# Side-chain recognition of a Neisseriales helix-turn-helix protein by a minibinder

The target was an HTH cro/C1-type domain-containing protein from Neisseriales, and the starting design was a three-helix minibinder of 91 residues.

Target sequence: MKTFQNIDNIRDIRKKLGLNQQEFWSQIGVTQSGGSRYESGRNMPKPVRELLRLVHVEQVDLTKVNHDDMAIATLLKVRHPEIYKTLKKEAKAK

Starting design: SEIEDYFDFLFFVLQLFIQLVRRFFRGEGAGGSEEIYFLIRFLRRILRESIADLIEEVESEEERRFLRRIRRFIDRLFRIVEREYRRLRNQ

Backbone model:
Amino acid sequence: MKTFQNIDNIRDIRKKLGLNQQEFWSQIGVTQSGGSRYESGRNMPKPVRELLRLVHVEQVDLTKVNHDDMAIATLLKVRHPEIYKTLKKEAKAK
Amino acid sequence: SEIEDYFDFLFFVLQLFIQLVRRFFRGEGAGGSEEIYFLIRFLRRILRESIADLIEEVESEEERRFLRRIRRFIDRLFRIVEREYRRLRNQ
């Protein structure tokens, strides 16, 4: 079970990952200056904390979600073809 | 400012949410449909919490209405995703 662990050591988490502030914070939509303020003690809103946990602690790779990864997606298209076709029509209409 | 930074965060997550939803329906995402669905659900919660925070912080009723429109859009889109995901899992 993955539990929400201590984020009070954000700087330690970043250093363990080998990331500078720009690299670390931009992955979750926070500017380098905003991130520096969080590392210096500014209160981090719960939604920012939760996304930081997902990306940097649980290490879910959001870039894979933003890229076309064919292997697994292709297998899922085969598994659910009729719904896939219907949903493509609805997404195109938007 | 802190509020401007928070709006930047909100729009960043909103863009990811929309991209994930598009991938869910197009089948272009990384990982399985289950992973994509749960990530969409997680981002919806992040968006709603951020919107709630911003509604309490902004002074303009126009900004609150804008935030409420975003919330309704997110919820409507997620309802479509959830319905389709449930259908896929119950086949």

The binder engaged the target with its first two helices. From helix 1, F9 lay against target I28, P47, V48 and L51, with Y6 beside target P45 and F12 across target Q27, I28 and G29. Binder L20, R23 and L39 gathered around target V65. From helix 2, F42 and I46 covered target P47, E50 and L54. Salt bridges joined binder D5 to target R37 and binder R45 to target E50.

All structures and binding effects described here were computed, not measured. Each design was made from the running best, initially the starting design, and compared with it.

## D5Y/G31W/L43I

Predicted affinity fell with D5Y/G31W/L43I. Tyrosine removed the charge that binder D5 had paired with target R37, a plausible cost. However, tryptophan also replaced a flexible loop glycine, and isoleucine replaced a leucine that had grazed target L51. The variant could not be placed reliably, leaving the cause uncertain.

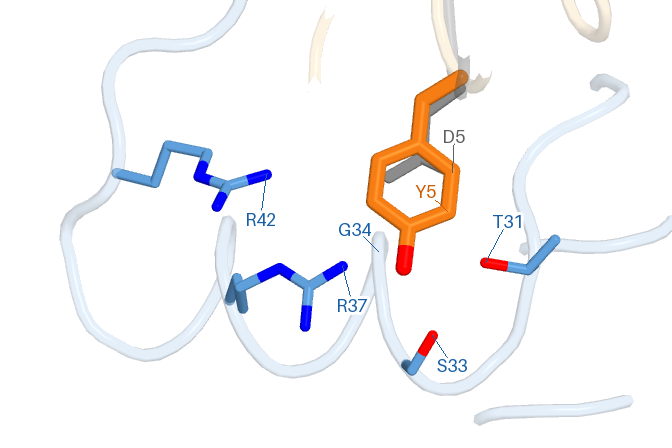
D5Y on the earlier pose near target T31, R37 and R42, with the old side chain gray, the new one orange and target residues blue. Dashes in these pictures mark polar contacts in a single prediction; the text follows the consensus of the predictions, so the two can differ.

## F24L/E84H

F24L/E84H left predicted affinity essentially unchanged. Neither binder position, in helices 1 and 3, held a lasting contact with the target before or after. The binder moved, its E2 forming a salt bridge with target R42 and its F73 meeting target I83, without net benefit.

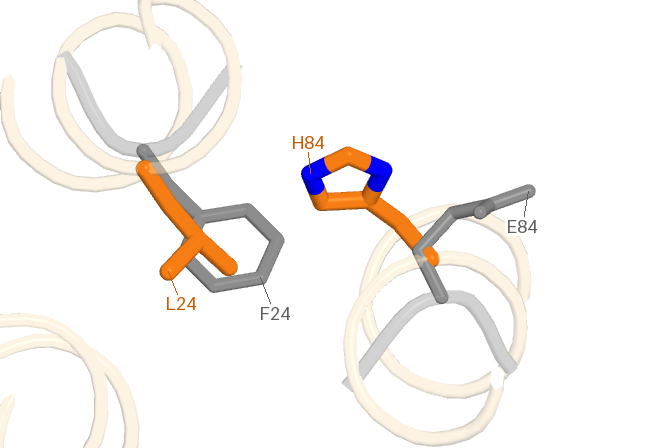
E84H and F24L, with no target residue close enough to be drawn.

## D8E/S33R

With D8E/S33R, the modelled interaction was about as strong as before. Binder D8 in helix 1 had brushed target G29, and the longer glutamate also reached target T31 as the pose adjusted, but both contacts were faint. Binder position 33 found no partner as serine or arginine.

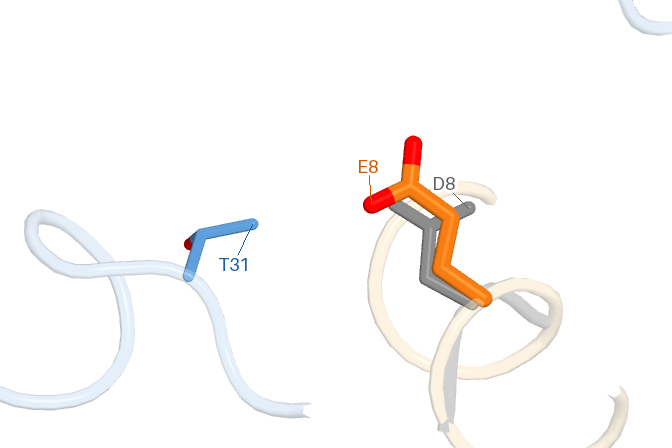
D8E beside target T31.

## F73Y/R87Q

Predicted affinity held level after F73Y/R87Q, both in helix 3. In an altered pose, binder Y73 lay against target I83 and T86, where phenylalanine had made no consistent contact, while position 87 stayed free. Extra contact outside the main site evidently did not guarantee a gain.

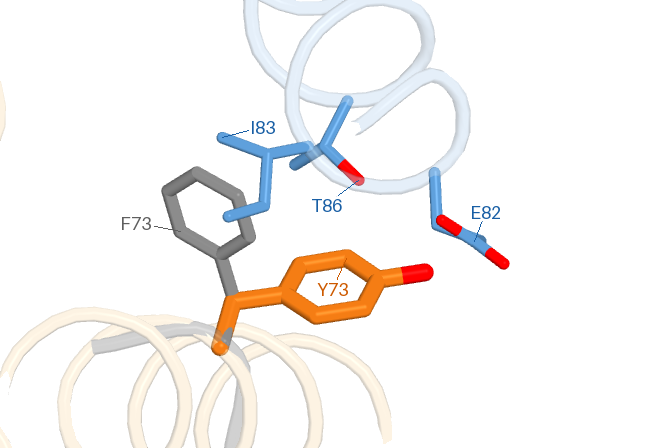
F73Y near target E82, I83 and T86.

## L39F/F42V

The modelled interaction weakened with L39F/F42V. In helix 2, binder L39 had fitted against target L62 and V65, and F42 against target E50 and L54. Enlarging the first could have caused crowding, and shrinking the second could have uncovered nonpolar surface. No dependable pose emerged to test either idea.

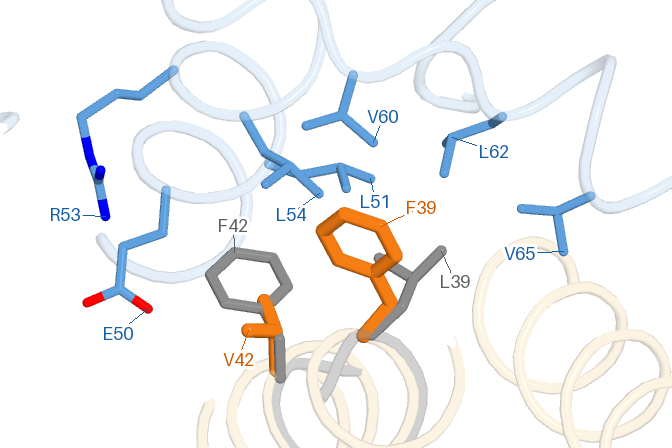
L39F and F42V on the earlier pose, near target E50, L51, L54, L62 and V65.

## I46A/I80W

I46A/I80W lowered predicted affinity sharply. Binder I46 had covered target P47 and E50, which alanine's single methyl group would struggle to reach. Position 80 had been outside the interface, but a bulky tryptophan there might have disturbed the binder's fold. The pose was uncertain, and the two effects could not be separated.

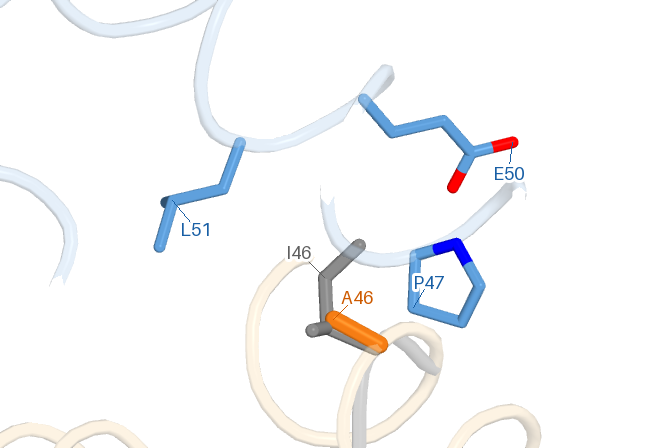
I46A on the earlier pose, facing target P47, E50 and L51.

## F9M/E28A

A large fall in predicted affinity followed F9M/E28A. Binder F9 had filled the hydrophobic patch of target I28, P47, V48 and L51, whereas binder E28 sat in a loop without a regular partner. Methionine is nonpolar but lacks a broad, rigid ring, making F9M the likelier cause, although the variant's placement was unresolved.

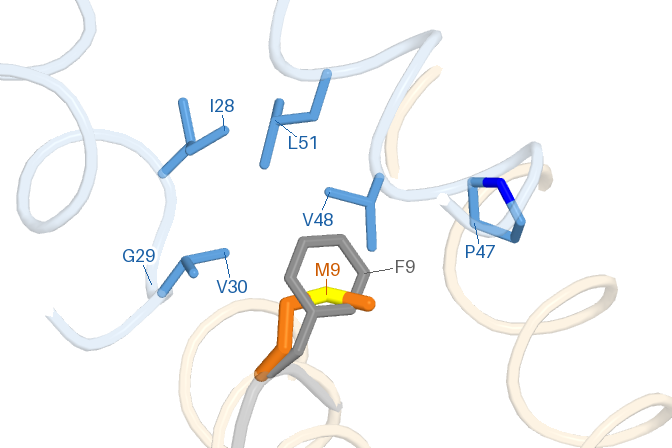
F9M on the earlier pose, among target I28, P47, V48 and L51.

## Y6H/R87K/L88Y

Y6H/R87K/L88Y gave a weaker modelled interaction. Of these binder positions, only Y6 had engaged the target, resting against P45. Aromatic rings pair well with proline, and the smaller, more polar histidine may have done so less effectively. With no trustworthy pose and two helix 3 mutations alongside, this remained an inference.

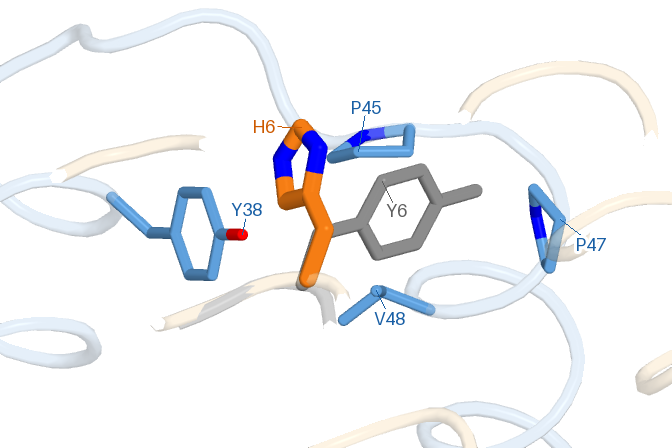
Y6H on the earlier pose, near target Y38, P45, P47 and V48.

## G31A/E84H

G31A/E84H made no appreciable difference to predicted affinity. The binder repositioned, but neither its loop residue 31 nor residue 84 in helix 3 engaged the target before or after. The starting design remained the running best.

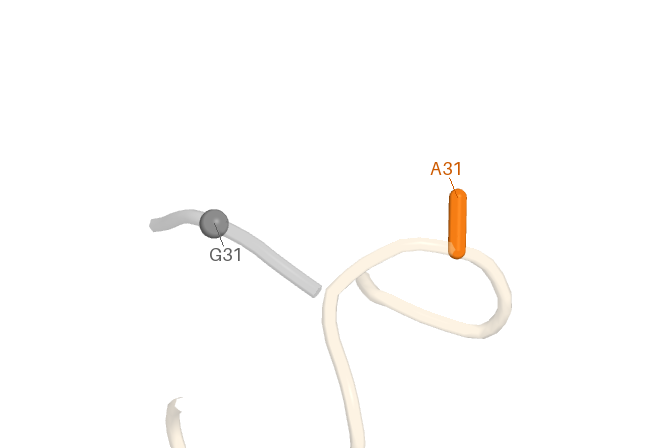
G31A, with no target residue within drawing range.

## D8Y/E35F

Predicted affinity rose with D8Y/E35F, and this design became the running best. In the adjusted pose, binder Y8 settled against target G29, which aspartate had only brushed. In helix 2, F35 reached target V60, where glutamate had made no lasting contact. Glycine leaves backbone exposed for a ring to lie on, and valine offers nonpolar surface, so either mutation could have helped.

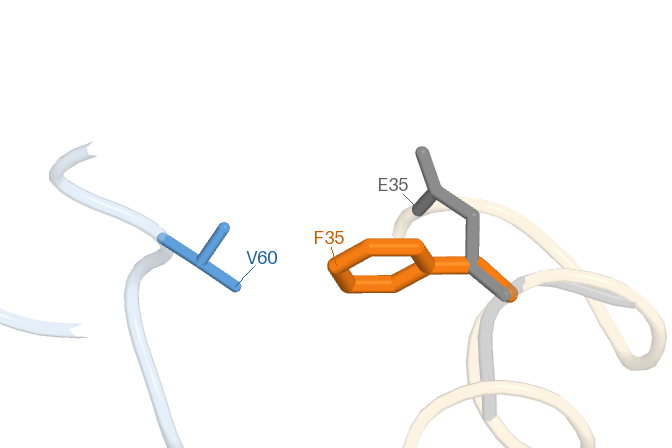
E35F beside target V60.

## F12V/S33A/F66Y

F12V/S33A/F66Y reduced predicted affinity. Binder F12 had spanned target Q27, I28 and G29, but valine reached only G29, a plausible source of the loss. Binder position 33 remained unengaged. The binder also moved, bringing its Y66 to target T86 and E90, L20 to target V65 and R23 into a hydrogen bond with the target K64 backbone, yet these additions did not compensate.

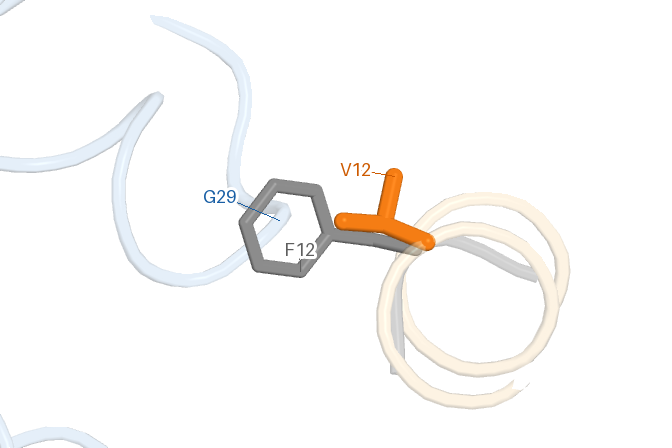
F12V next to target G29.

## F12H/I55L

The modelled interaction became weaker with F12H/I55L. In a changed pose, binder H12 retained contact with target I28 and G29 and hydrogen-bonded to the target Q27 backbone. Such a bond must first displace water, so it need not bring a gain. Binder position 55 stayed out of contact, and the contacts did not reveal which mutation was costly.

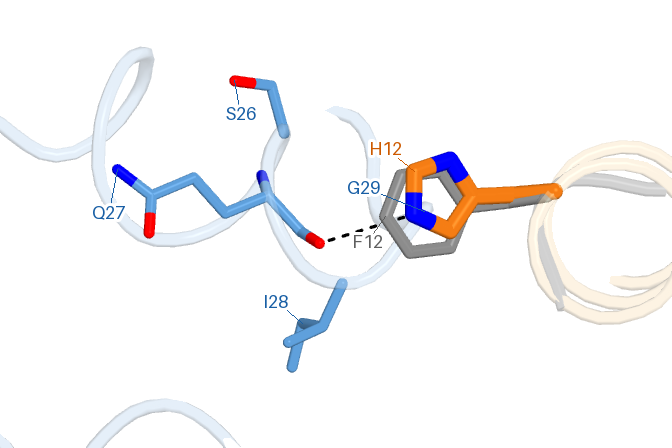
F12H beside target S26, Q27, I28 and G29.

## F12H/F35L/R45E

Predicted affinity dropped for F12H/F35L/R45E. The pose moved, and binder H12 again bonded to the target Q27 backbone. Binder L35 lost the contact that phenylalanine had made with target V60. R45E removed the salt bridge to target E50 and added a negative charge where binder E49 already lay near that glutamate. Either loss could have contributed.

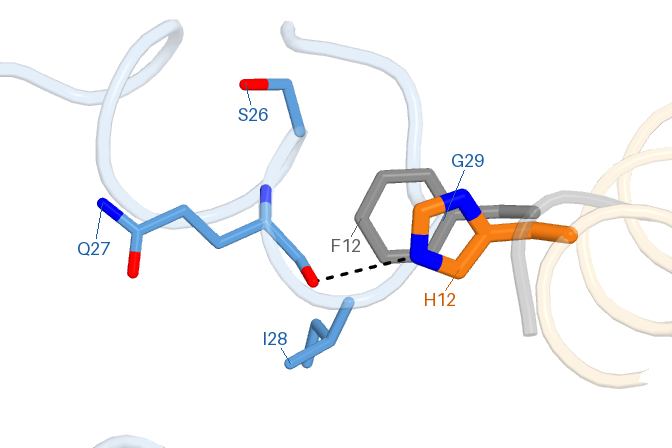
F12H near target Q27, I28 and G29.

## F24L/I40V

F24L/I40V strengthened the modelled interaction and was carried forward as the running best. Both binder side chains became smaller, and neither consistently touched the target before or after. The pose changed, perhaps through repacking of helices 1 and 2, but direct contacts did not explain the gain. F24L had earlier been neutral alongside E84H, in a different background.

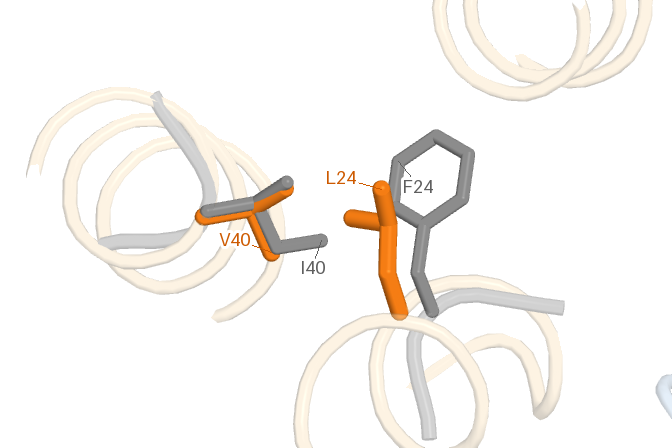
F24L and I40V, with no target residue near enough to appear.

## F12H/Q19M/L20M

With F12H/Q19M/L20M, predicted affinity rose, making this the running best. In helix 1, binder Q19 had contacted target V65 and L20 had grazed it. After the binder resettled, M20 lay against target L62 and M19 touched it lightly. Binder R23 gained hydrogen bonds to the target backbone at L62 and T63, while H12 kept target I28 and G29 but lost Q27.

Flexible, nonpolar methionines plausibly suited this target loop. Since F12H had also appeared in two designs with lower predicted affinity, it could not be credited with the gain.

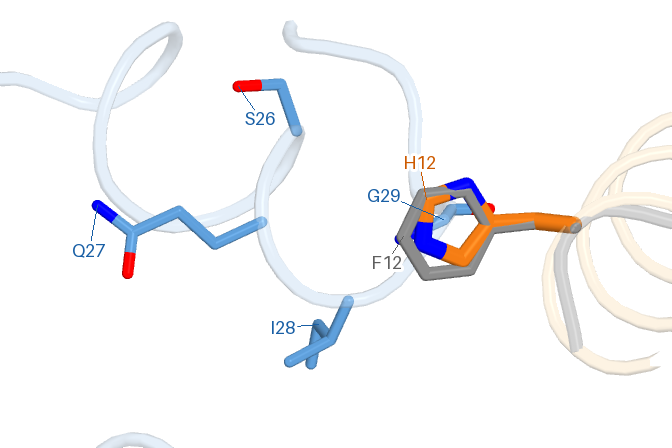
F12H alongside target S26, Q27, I28 and G29.

## E28D/G29N/F42R

The modelled interaction was much weaker after E28D/G29N/F42R. Binder F42 had covered target E50, L51 and L54, and arginine exchanged these contacts for a salt bridge to target E58. The binder loop lost its hold on target H67, both a light touch from E28 and a backbone hydrogen bond from G29.

As the binder moved, its R23 lost the bonds to target L62 and T63, while its I18, M20 and R22 met target I72, V65 and D68. The new contacts apparently could not replace the lost packing and hydrogen bonds.

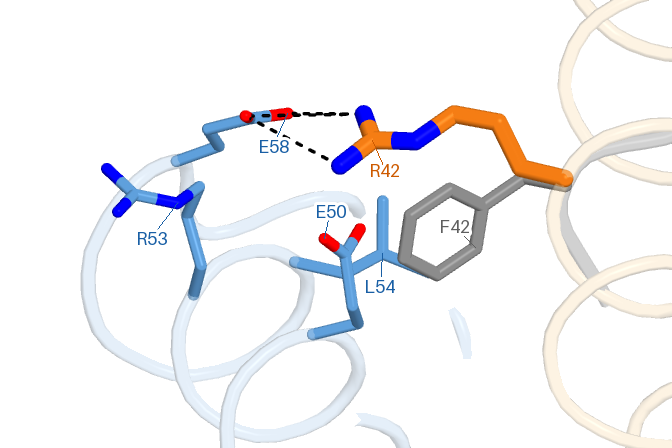
F42R near target E50, R53, L54 and E58.

## Y8Q/G32T/F42H

Predicted affinity fell steeply with Y8Q/G32T/F42H. Glutamine removed the binder ring lying over target G29 and T31, and histidine offered a polar ring to target L51 and L54. Threonine added bulk to the binder loop where G32 had skimmed target H67, M70 and A71. Each was a plausible cost, but no reliable pose was obtained.

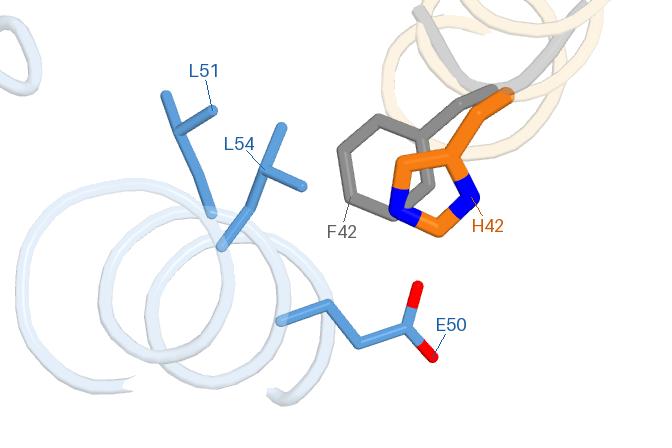
F42H on the earlier pose, facing target E50, L51 and L54.

## I46V/I70S

I46V/I70S left the modelled interaction about the same and was not carried forward. Binder V46 kept target P47 but lost E50, position 70 remained outside the interface, and binder M19 sat more closely against target L62. Together with the earlier alanine design, this suggested that position 46 tolerated modest trimming if P47 stayed covered.

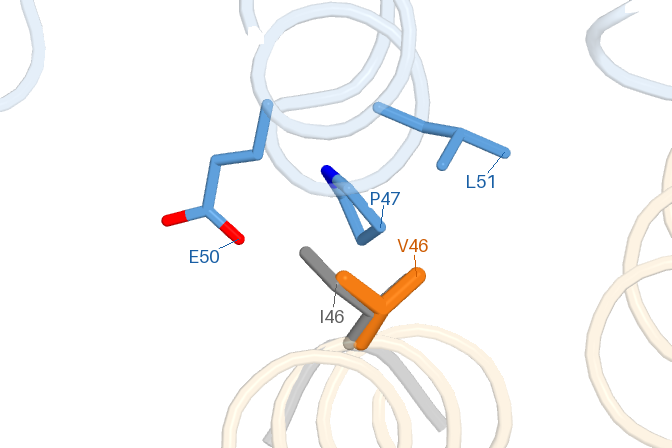
I46V facing target P47, E50 and L51.

## The resulting design

The best design overall carried D8Y/F12H/Q19M/L20M/F24L/E35F/I40V. Its predicted affinity was far above that of the starting design, and its interface was modelled with confidence.

Final sequence: SEIEDYFYFLFHVLQLFIMMVRRLFRGEGAGGSEFIYFLVRFLRRILRESIADLIEEVESEEERRFLRRIRRFIDRLFRIVEREYRRLRNQ

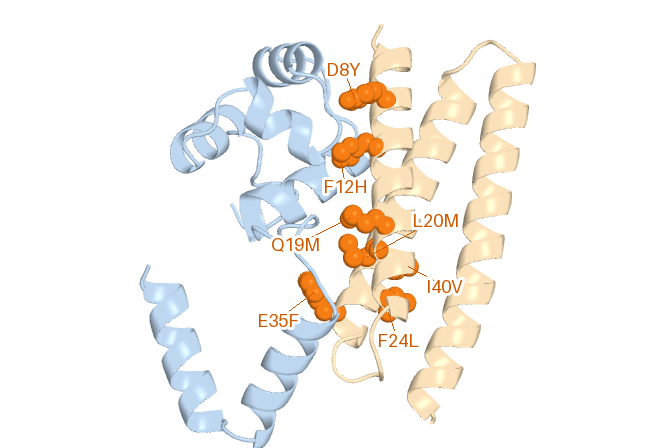
The final complex, with the target pale blue, the binder pale orange and side chains that differ from the start as orange spheres.

## What this target wants from a binder

The predictions favored broad nonpolar coverage of the target's hydrophobic patch: phenylalanine at binder position 9 against target I28, P47, V48 and L51, phenylalanine at 42 against target L51 and L54, and isoleucine or valine at 46 over target P47. Around it, they favored tyrosines at binder positions 6 and 8, over target P45 and G29. At binder position 12, phenylalanine or, in the final context, histidine covered target I28 and G29.

Farther along the target, the favored design placed nonpolar binder residues L16, M20 and L39 against L62, F35 against V60, V65 and M70, and I36 against V65, N66 and H67. Binder R23 hydrogen-bonded to the backbone of this target loop, and binder G29 to target H67. Complementary charges completed the interface, with binder D5 facing target R37 and R42, and binder R45 facing target E50.

The predictions argued against replacing the binder's F9 or F42 with smaller or polar residues, cutting position 46 to alanine, removing those charge pairs, or enlarging the loop glycines at 29 and 32. New contacts from helix 3 brought no predicted gain. Because mutations always came in groups, these preferences are inferences from combinations and not isolated effects.